# A minibinder against an OB domain-containing protein

The target was an OB domain-containing protein from unclassified Theionarchaea.

Target sequence: MRRAPAVERDICDIDEHDIRVSVVGTVIKKDPIQYSMIIDDGTGSVTVFADKLFDVQSIIRVIGRPQIRGEPILDAEIVQDFTDFDLEFFKKVQEMES

Starting minibinder: MVSKELVQKFIKFLDEFLRVEYPEEVEVFKSIVKNDPDKLEKIEEYADKIDERYDSFAKIVRKIVKFMKSQ

Folding the sequences together gives this model.
């Protein structure tokens, strides 16, 4: 049985009813004591809890489970280093209507 | 006529963005794009068939094809 696919979201649009979301953002804070990072995608910021942390200024993709308790957080299932990813191509593609 | 550069960007996007969630689908689409890069409508048709269960994959592939057609 295949698990639910992640929904691509801007951080500002993270919905408490989403089962899994995918966001891409820049790490603006790293907390190795709490195993968390804050990422920012220009629309908002979210705290990500993950086993693997990336340095501030890294661009990462996070696939995870959203939780909203006052503010949104993500429990990361997958964290990918997207620093060398072609963000310009990605953004152009995301601008297209399907 | 699709440029070689755009074909490589598409293949790289499949590997870097889609493979983690859709490993088997990515291998099928990489083969199609490599062998028939000028058949964008065929690529869209295959995306529609595969994504009957997984709307997110087909949406992204259709957007890529639309971007490539606009170039």
């Amino acid at each position: 049985m295949r698990r639910a696919p992640a929904v691509e979201r801007d951080i500002c649009d993270i919905d408490e009813h989403d089962i899994r979301v995918s966001v891409v953002g820049t790490v603006i804070k790293k907390d190795p004591i709490q195993y968390s990072m804050i990422i920012d995608d220009g629309t908002g910021s979210v705290t990500v809890f993950a086993d693997k942390l990336f340095d501030v200024q890294s661009i990462i993709r996070v696939i995870g489970r959203p939780q909203i308790r006052g503010e949104p957080i993500l429990d990361a299932e997958i964290v990918q280093d997207f620093t060398d990813f072609d963000l310009e191509f990605f953004k152009k593609v995301q601008e297209m209507e399907s | 006529m699709v440029s070689k550069e755009l074909v490589q960007k598409f293949i790289k996007f499949l590997d870097e963005f889609l493979r983690v969630e859709y490993p088997e689908e990515v291998e099928v689409f990489k083969s199609i794009v490599k062998n028939d890069p000028d058949k964008l409508e065929k690529i869209e048709e295959y995306a529609d068939k595969i994504d009957e269960r997984y709307d997110s994959f087909a949406k992204i592939v259709r957007k890529i094809v639309k971007f490539m057609k606009s170039q």

All structures and binding effects described here were predicted by computation, not measured.

## Helix 1 and its surroundings

With F13H+E21P+S70G, the predicted association deteriorated sharply from that of the starting design, the initial reference. Binder F13 had rested against target F85, F89 and F90, while E21 formed a salt bridge with target R20 and a hydrogen bond to the A6 backbone. S70 only grazed the target. The mutant could not be placed reliably, perhaps because histidine is more polar than phenylalanine and proline both removes a charge and strains a helix.

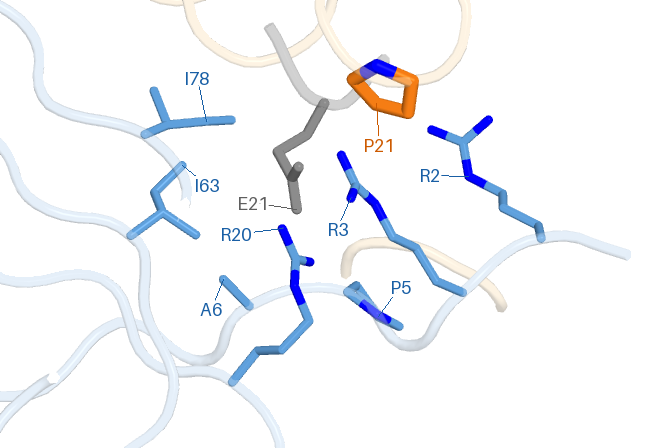
E21P laid onto the earlier design's pose near target A6, R20 and I63, with the old side chain gray, the new one orange and target residues blue. Each close-up shows one of several predicted models, with close polar atoms joined by dashes; only those that persist from model to model count as bonds in the text.

For F10Y+F13R, the predicted outcome was a large loss of affinity, with no dependable binding geometry. Binder F10 had only brushed target F89, so the likelier cause was the charged arginine at position 13, facing the target's phenylalanine cluster.

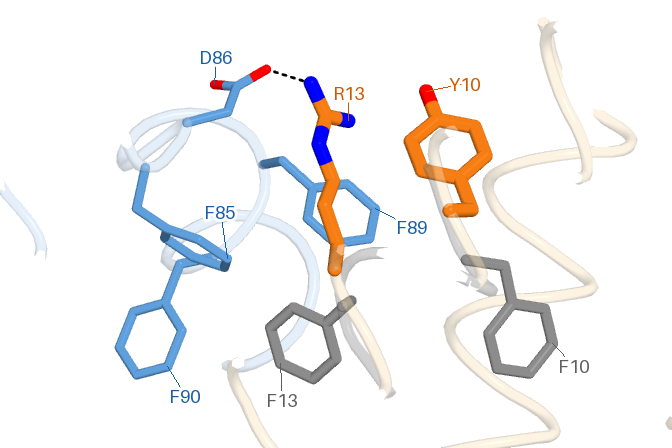
F10Y+F13R beside target F85, D86, F89 and F90.

K9E+Y54V+I60F seemed to hurt modelled binding badly and left the pose uncertain. Binder K9 had paired with target D86 and leaned on F89, and a glutamate would be expected to repel that aspartate. However, the mutant also shortened Y54, a loop residue touching target R2, and enlarged I60 in helix 4, near target E8 and V93.

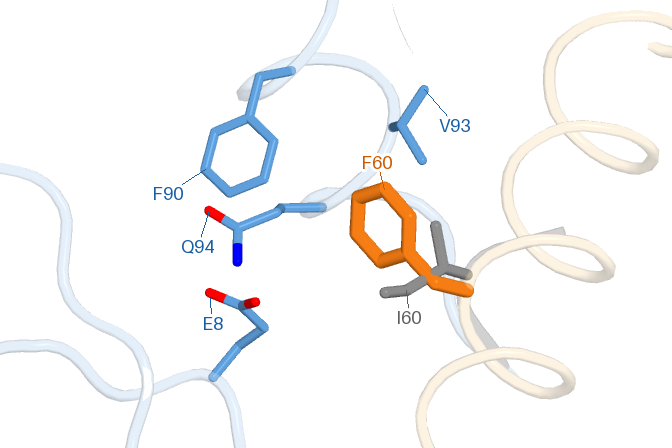
I60F near target E8, F90, V93 and Q94.

With K9Y+F13V, the computed association again became far weaker, and no trustworthy pose emerged. Tyrosine could not supply the charge that binder K9 had offered target D86, and valine presented less surface to the neighbouring phenylalanines.

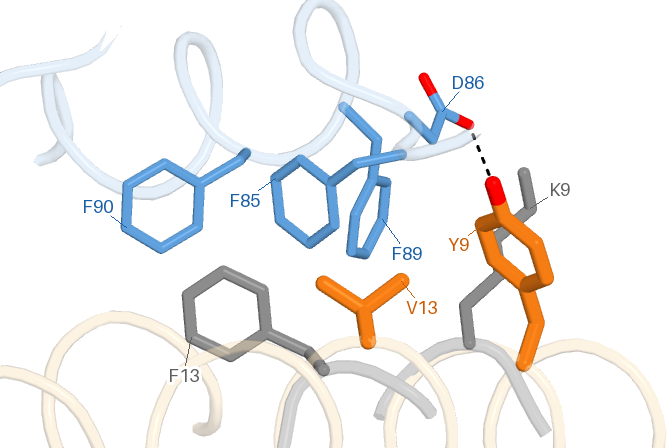
K9Y+F13V opposite target F85, D86, F89 and F90.

For E16D+F17Y+Y22L, the prediction was a gain of affinity, and this mutant became the reference. Binder D16 stayed against target F85 but lacked the earlier backbone hydrogen bond with Q80. Y17 kept the ring's contacts with target R61, F82, F85 and F90, though not E8, and L22 in the following loop made no lasting contact. Elsewhere, binder K12 bonded to the target D84 backbone, and R53 and F57 met target P5 and A6. The benefit could not be assigned to one mutation.

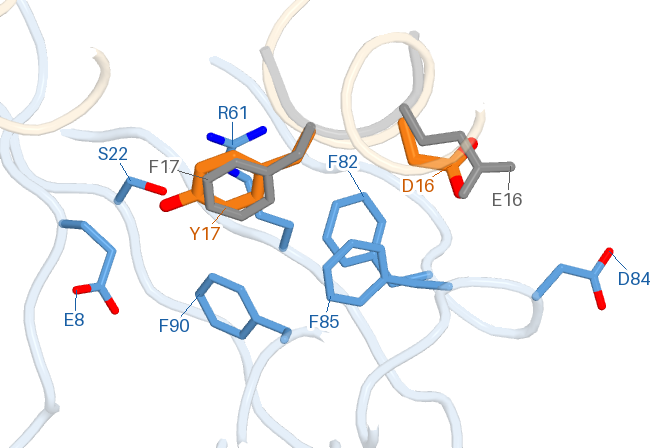
E16D+F17Y among target E8, R61, F82 and F85.

K9G+E21L appeared to damage predicted binding severely, leaving no credible pose. It removed the binder's salt bridges to target D86 and R20, which probably secured opposite ends of helix 1. Glycine may also have loosened the helix itself.

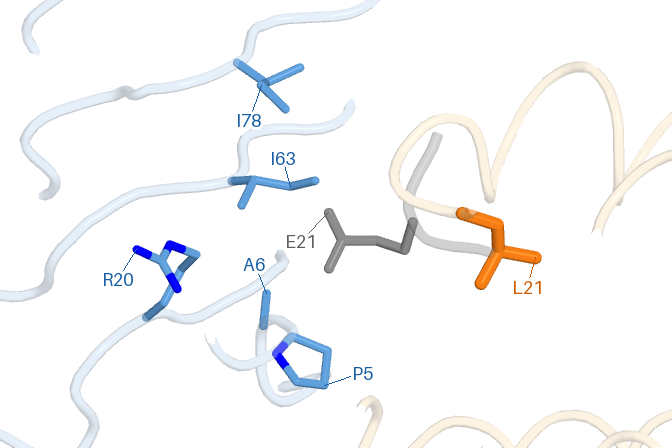
E21L near target A6, R20, I63 and I78.

With K12Y+D16E, the modelled association deteriorated. Binder Y12 lay against target F85 in place of the lysine's hydrogen bond to the D84 backbone. E16 recovered the bond with target Q80, and Y17 gained one to target E8, yet these additions did not translate into a better design.

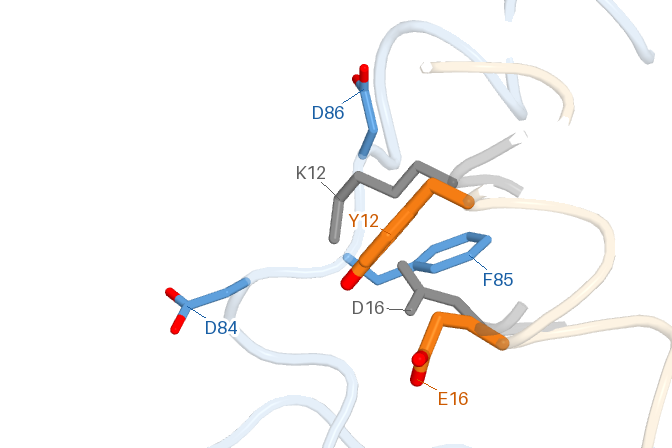
K12Y+D16E beside target D84, F85 and D86.

## Helix 4 and the loops

For L22Y+K66S, the computed result was a loss of affinity. Neither residue at binder position 22 held a steady target contact. In helix 4, S66 still touched target M96 but lost the lysine's hydrogen bond to the E97 backbone, presumably for lack of reach. Binder R53, Y54 and F57 also lost their contacts with target P5 and A6.

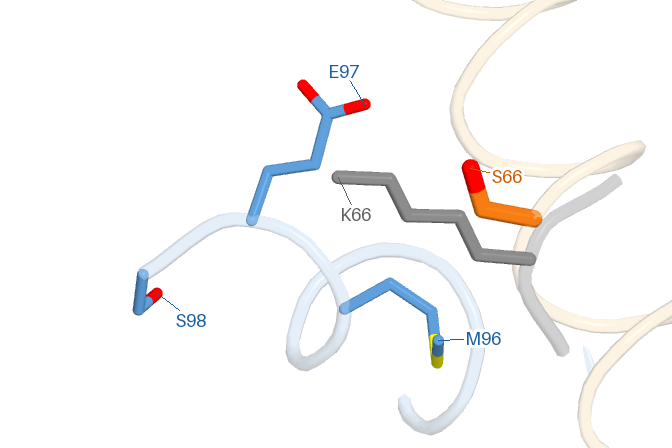
K66S beside target M96, E97 and S98.

Y54M+F67N seemed very harmful to predicted binding, and the mutant had no well-defined placement. Binder Y54 had touched target P5, while F67 covered target F89, K92, V93 and M96. A small, polar asparagine was probably a poor match for that largely nonpolar helical face.

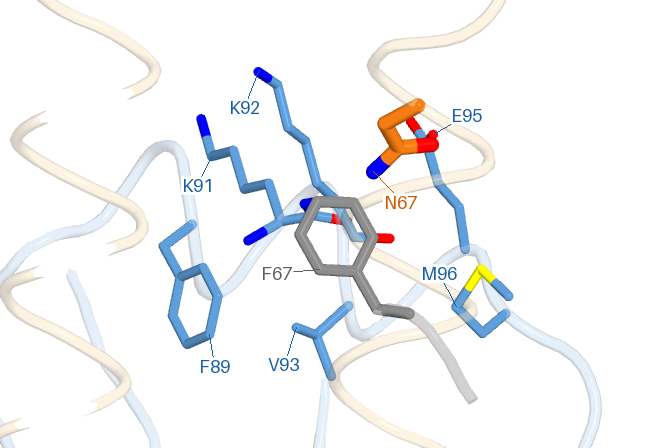
F67N laid onto the earlier design's pose, near target F89, K92, V93 and M96.

With F57Y+I64A, the predicted association improved, and both helix 4 mutations were carried forward. Binder position 57 exchanged a contact with target A6 for a hydrogen bond to R61, a natural role for the added hydroxyl. A64 kept target V93 but no longer reached F89, which binder F10 now engaged, while Y17 bonded to target E8. The smaller alanine may have let the helices settle differently, though its effect was not isolated.

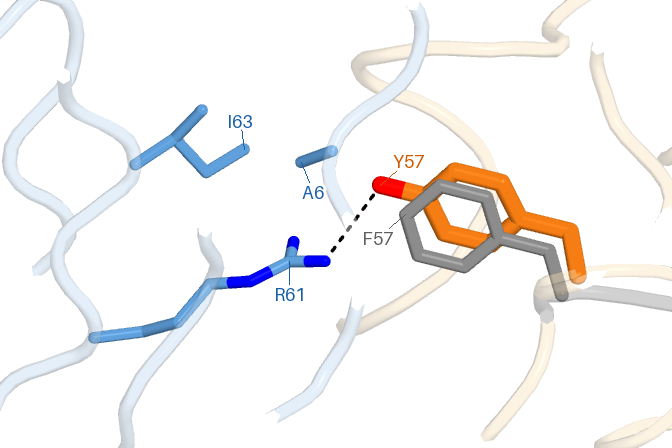
F57Y near target A6, R61 and I63.

## The target's strands and chain ends

For V20N+E21Q, a large loss of affinity was predicted. Binder V20 had rested on target I78, and E21 had engaged target R20, I63 and the A6 backbone. Both amides merely skimmed the surface. Although binder Y57, I60 and K66 found new contacts, the result suggested that this site needed its nonpolar contact, its negative charge, or both.

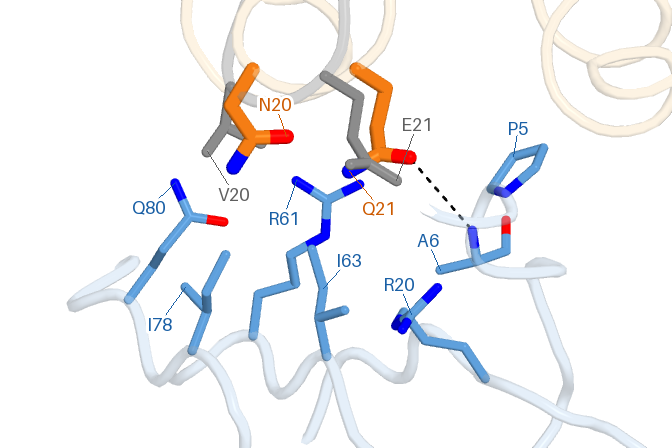
V20N+E21Q near target R20, R61, I63, I78 and Q80.

S56D+K63R seemed neutral for modelled binding and was not retained. At the start of helix 4, binder D56 gave up the serine's hydrogen bond to the target A6 backbone and only brushed V7. R63, long and positive like lysine, preserved the contacts with target V93 and M96, and binder D16 gained a backbone hydrogen bond with target Q80.

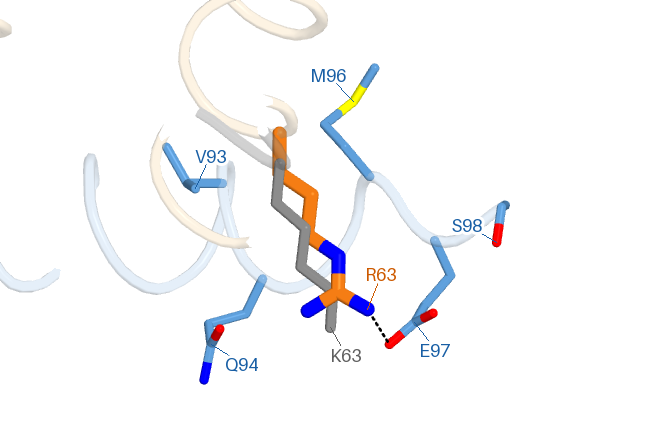
K63R beside target V93, M96 and S98.

With R53E+D55G, the computed association improved, making this mutant the reference. Binder R53 in helix 3 had scarcely reached target P5, whereas E53 lay against target R2 and formed a salt bridge with it. Position 55 made no steady contact before or after, and binder V20 added a contact with target Q80. Charge complementarity was the plausible explanation, although glycine may have helped the turn into helix 4.

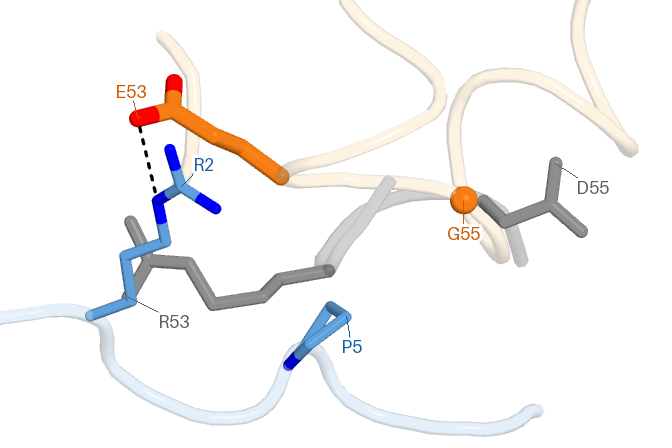
R53E+D55G near target R2 and P5.

For E21K+K63F, the predicted outcome was reduced affinity. Binder K21 touched target I63 and I78, but placed a positive charge where glutamate had paired with R20. F63 kept target V93 and M96 but lost the lysine's hydrogen bond to the M96 backbone. Binder Y57 also lost its bond to target R61, so nonpolar contact apparently did not make up for the disturbed polar pairings.

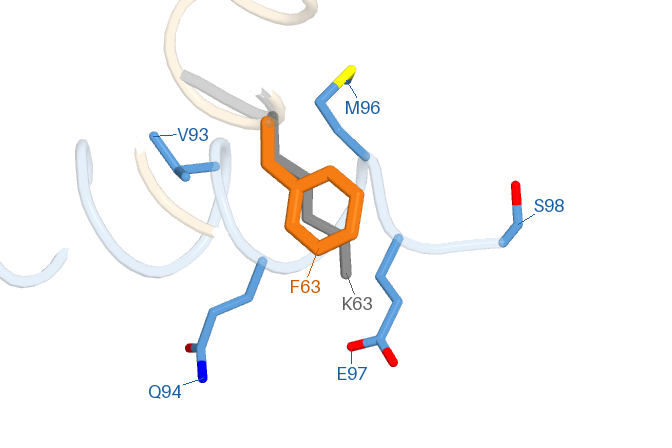
K63F beside target V93, M96 and E97.

## The target's hydrophobic surface

K12R+Y17P+K59H appeared to hurt predicted binding greatly, and the pose became unreliable. Binder K12 had bonded to the target D84 backbone, and K59 in helix 4 had hardly met target S98. Y17, by contrast, had hydrogen-bonded with target E8 and R61 and nestled against F82, F85 and F90. Proline, lacking the ring and liable to kink helix 1, was the most probable cause.

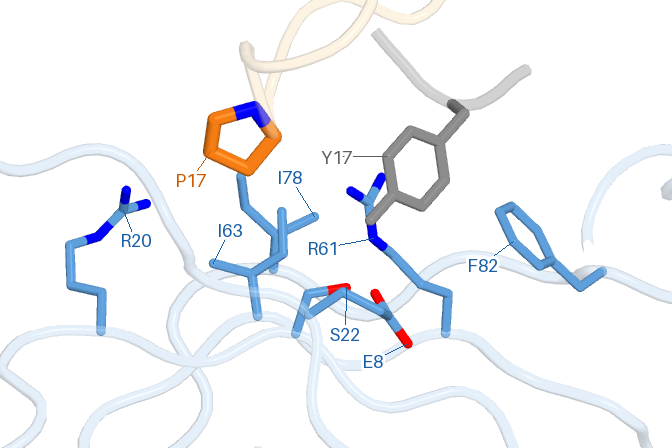
Y17P laid onto the earlier design's pose, near target E8, R61 and F82.

With F13V+F67Q, the modelled association weakened. Binder V13 and Q67 touched the same target residues as the phenylalanines had, though probably less snugly. Nearby, binder K9, F10 and K12 lost their links to target D86, F89 and D84, respectively. Since valine here still allowed a pose, the earlier collapse of K9Y+F13V was unlikely to reflect F13V alone.

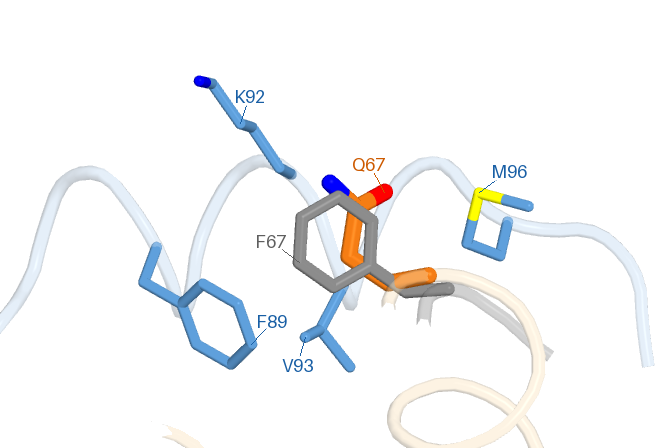
F67Q against target F89, K92, V93 and M96.

For K63V+A64E, the prediction was a steep fall in affinity. Binder V63 retained target V93 but lost M96 and S98, including the hydrogen bond to the M96 backbone. E64 put a carboxylate against nonpolar target F89 and V93, where shedding water would be costly, and binder F10 lost its contact with F89.

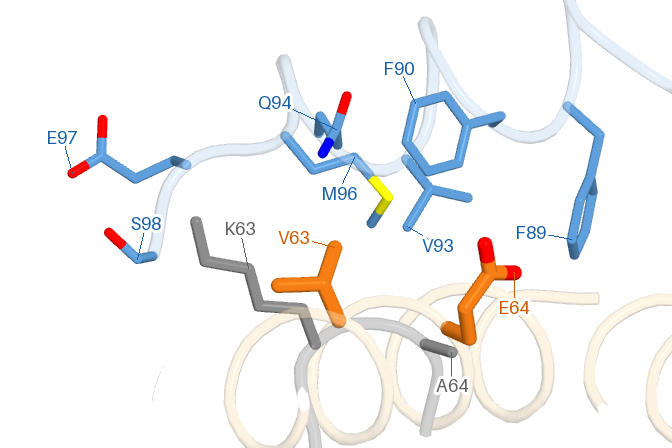
K63V+A64E near target F89, V93, M96 and S98.

## What the target wants from a binder

The best design carried E16D+F17Y+Y22L+R53E+D55G+F57Y+I64A. It had a confidently modelled interface and was predicted to bind far better than the start.

Final sequence: MVSKELVQKFIKFLDDYLRVELPEEVEVFKSIVKNDPDKLEKIEEYADKIDEEYGSYAKIVRKAVKFMKSQ

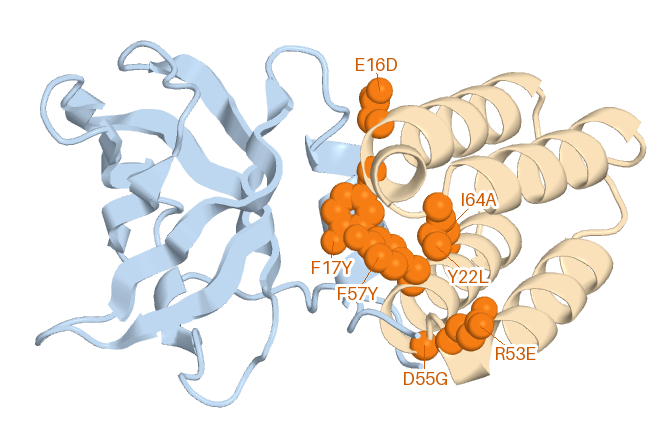
The whole final complex, with the target pale blue, the binder pale orange and side chains that differ from the start as orange spheres.

The predictions favored an aromatic core, with binder F13 and Y17 against the target's cluster of F82, F85, F89 and F90, and F67 over target F89, V93 and M96. Smaller nonpolar residues suited the flanks: binder V20 against target I78, and A64 against target V93.

Around this core they favored matched charges, with binder K9 facing target D86, E21 facing R20, and E53 facing R2. The hydroxyls of binder Y17 and Y57 suited target E8 and R61. Long, positive side chains at binder positions 12, 63 and 66 could reach the target backbone at D84 and M96 to S98.

Because mutations always came in groups, these individual preferences remained inferences. The predictions argued against proline in helix 1, against removing or reversing the charges at binder positions 9 and 21, and against small or polar replacements for F13 and F67 or a carboxylate at position 64.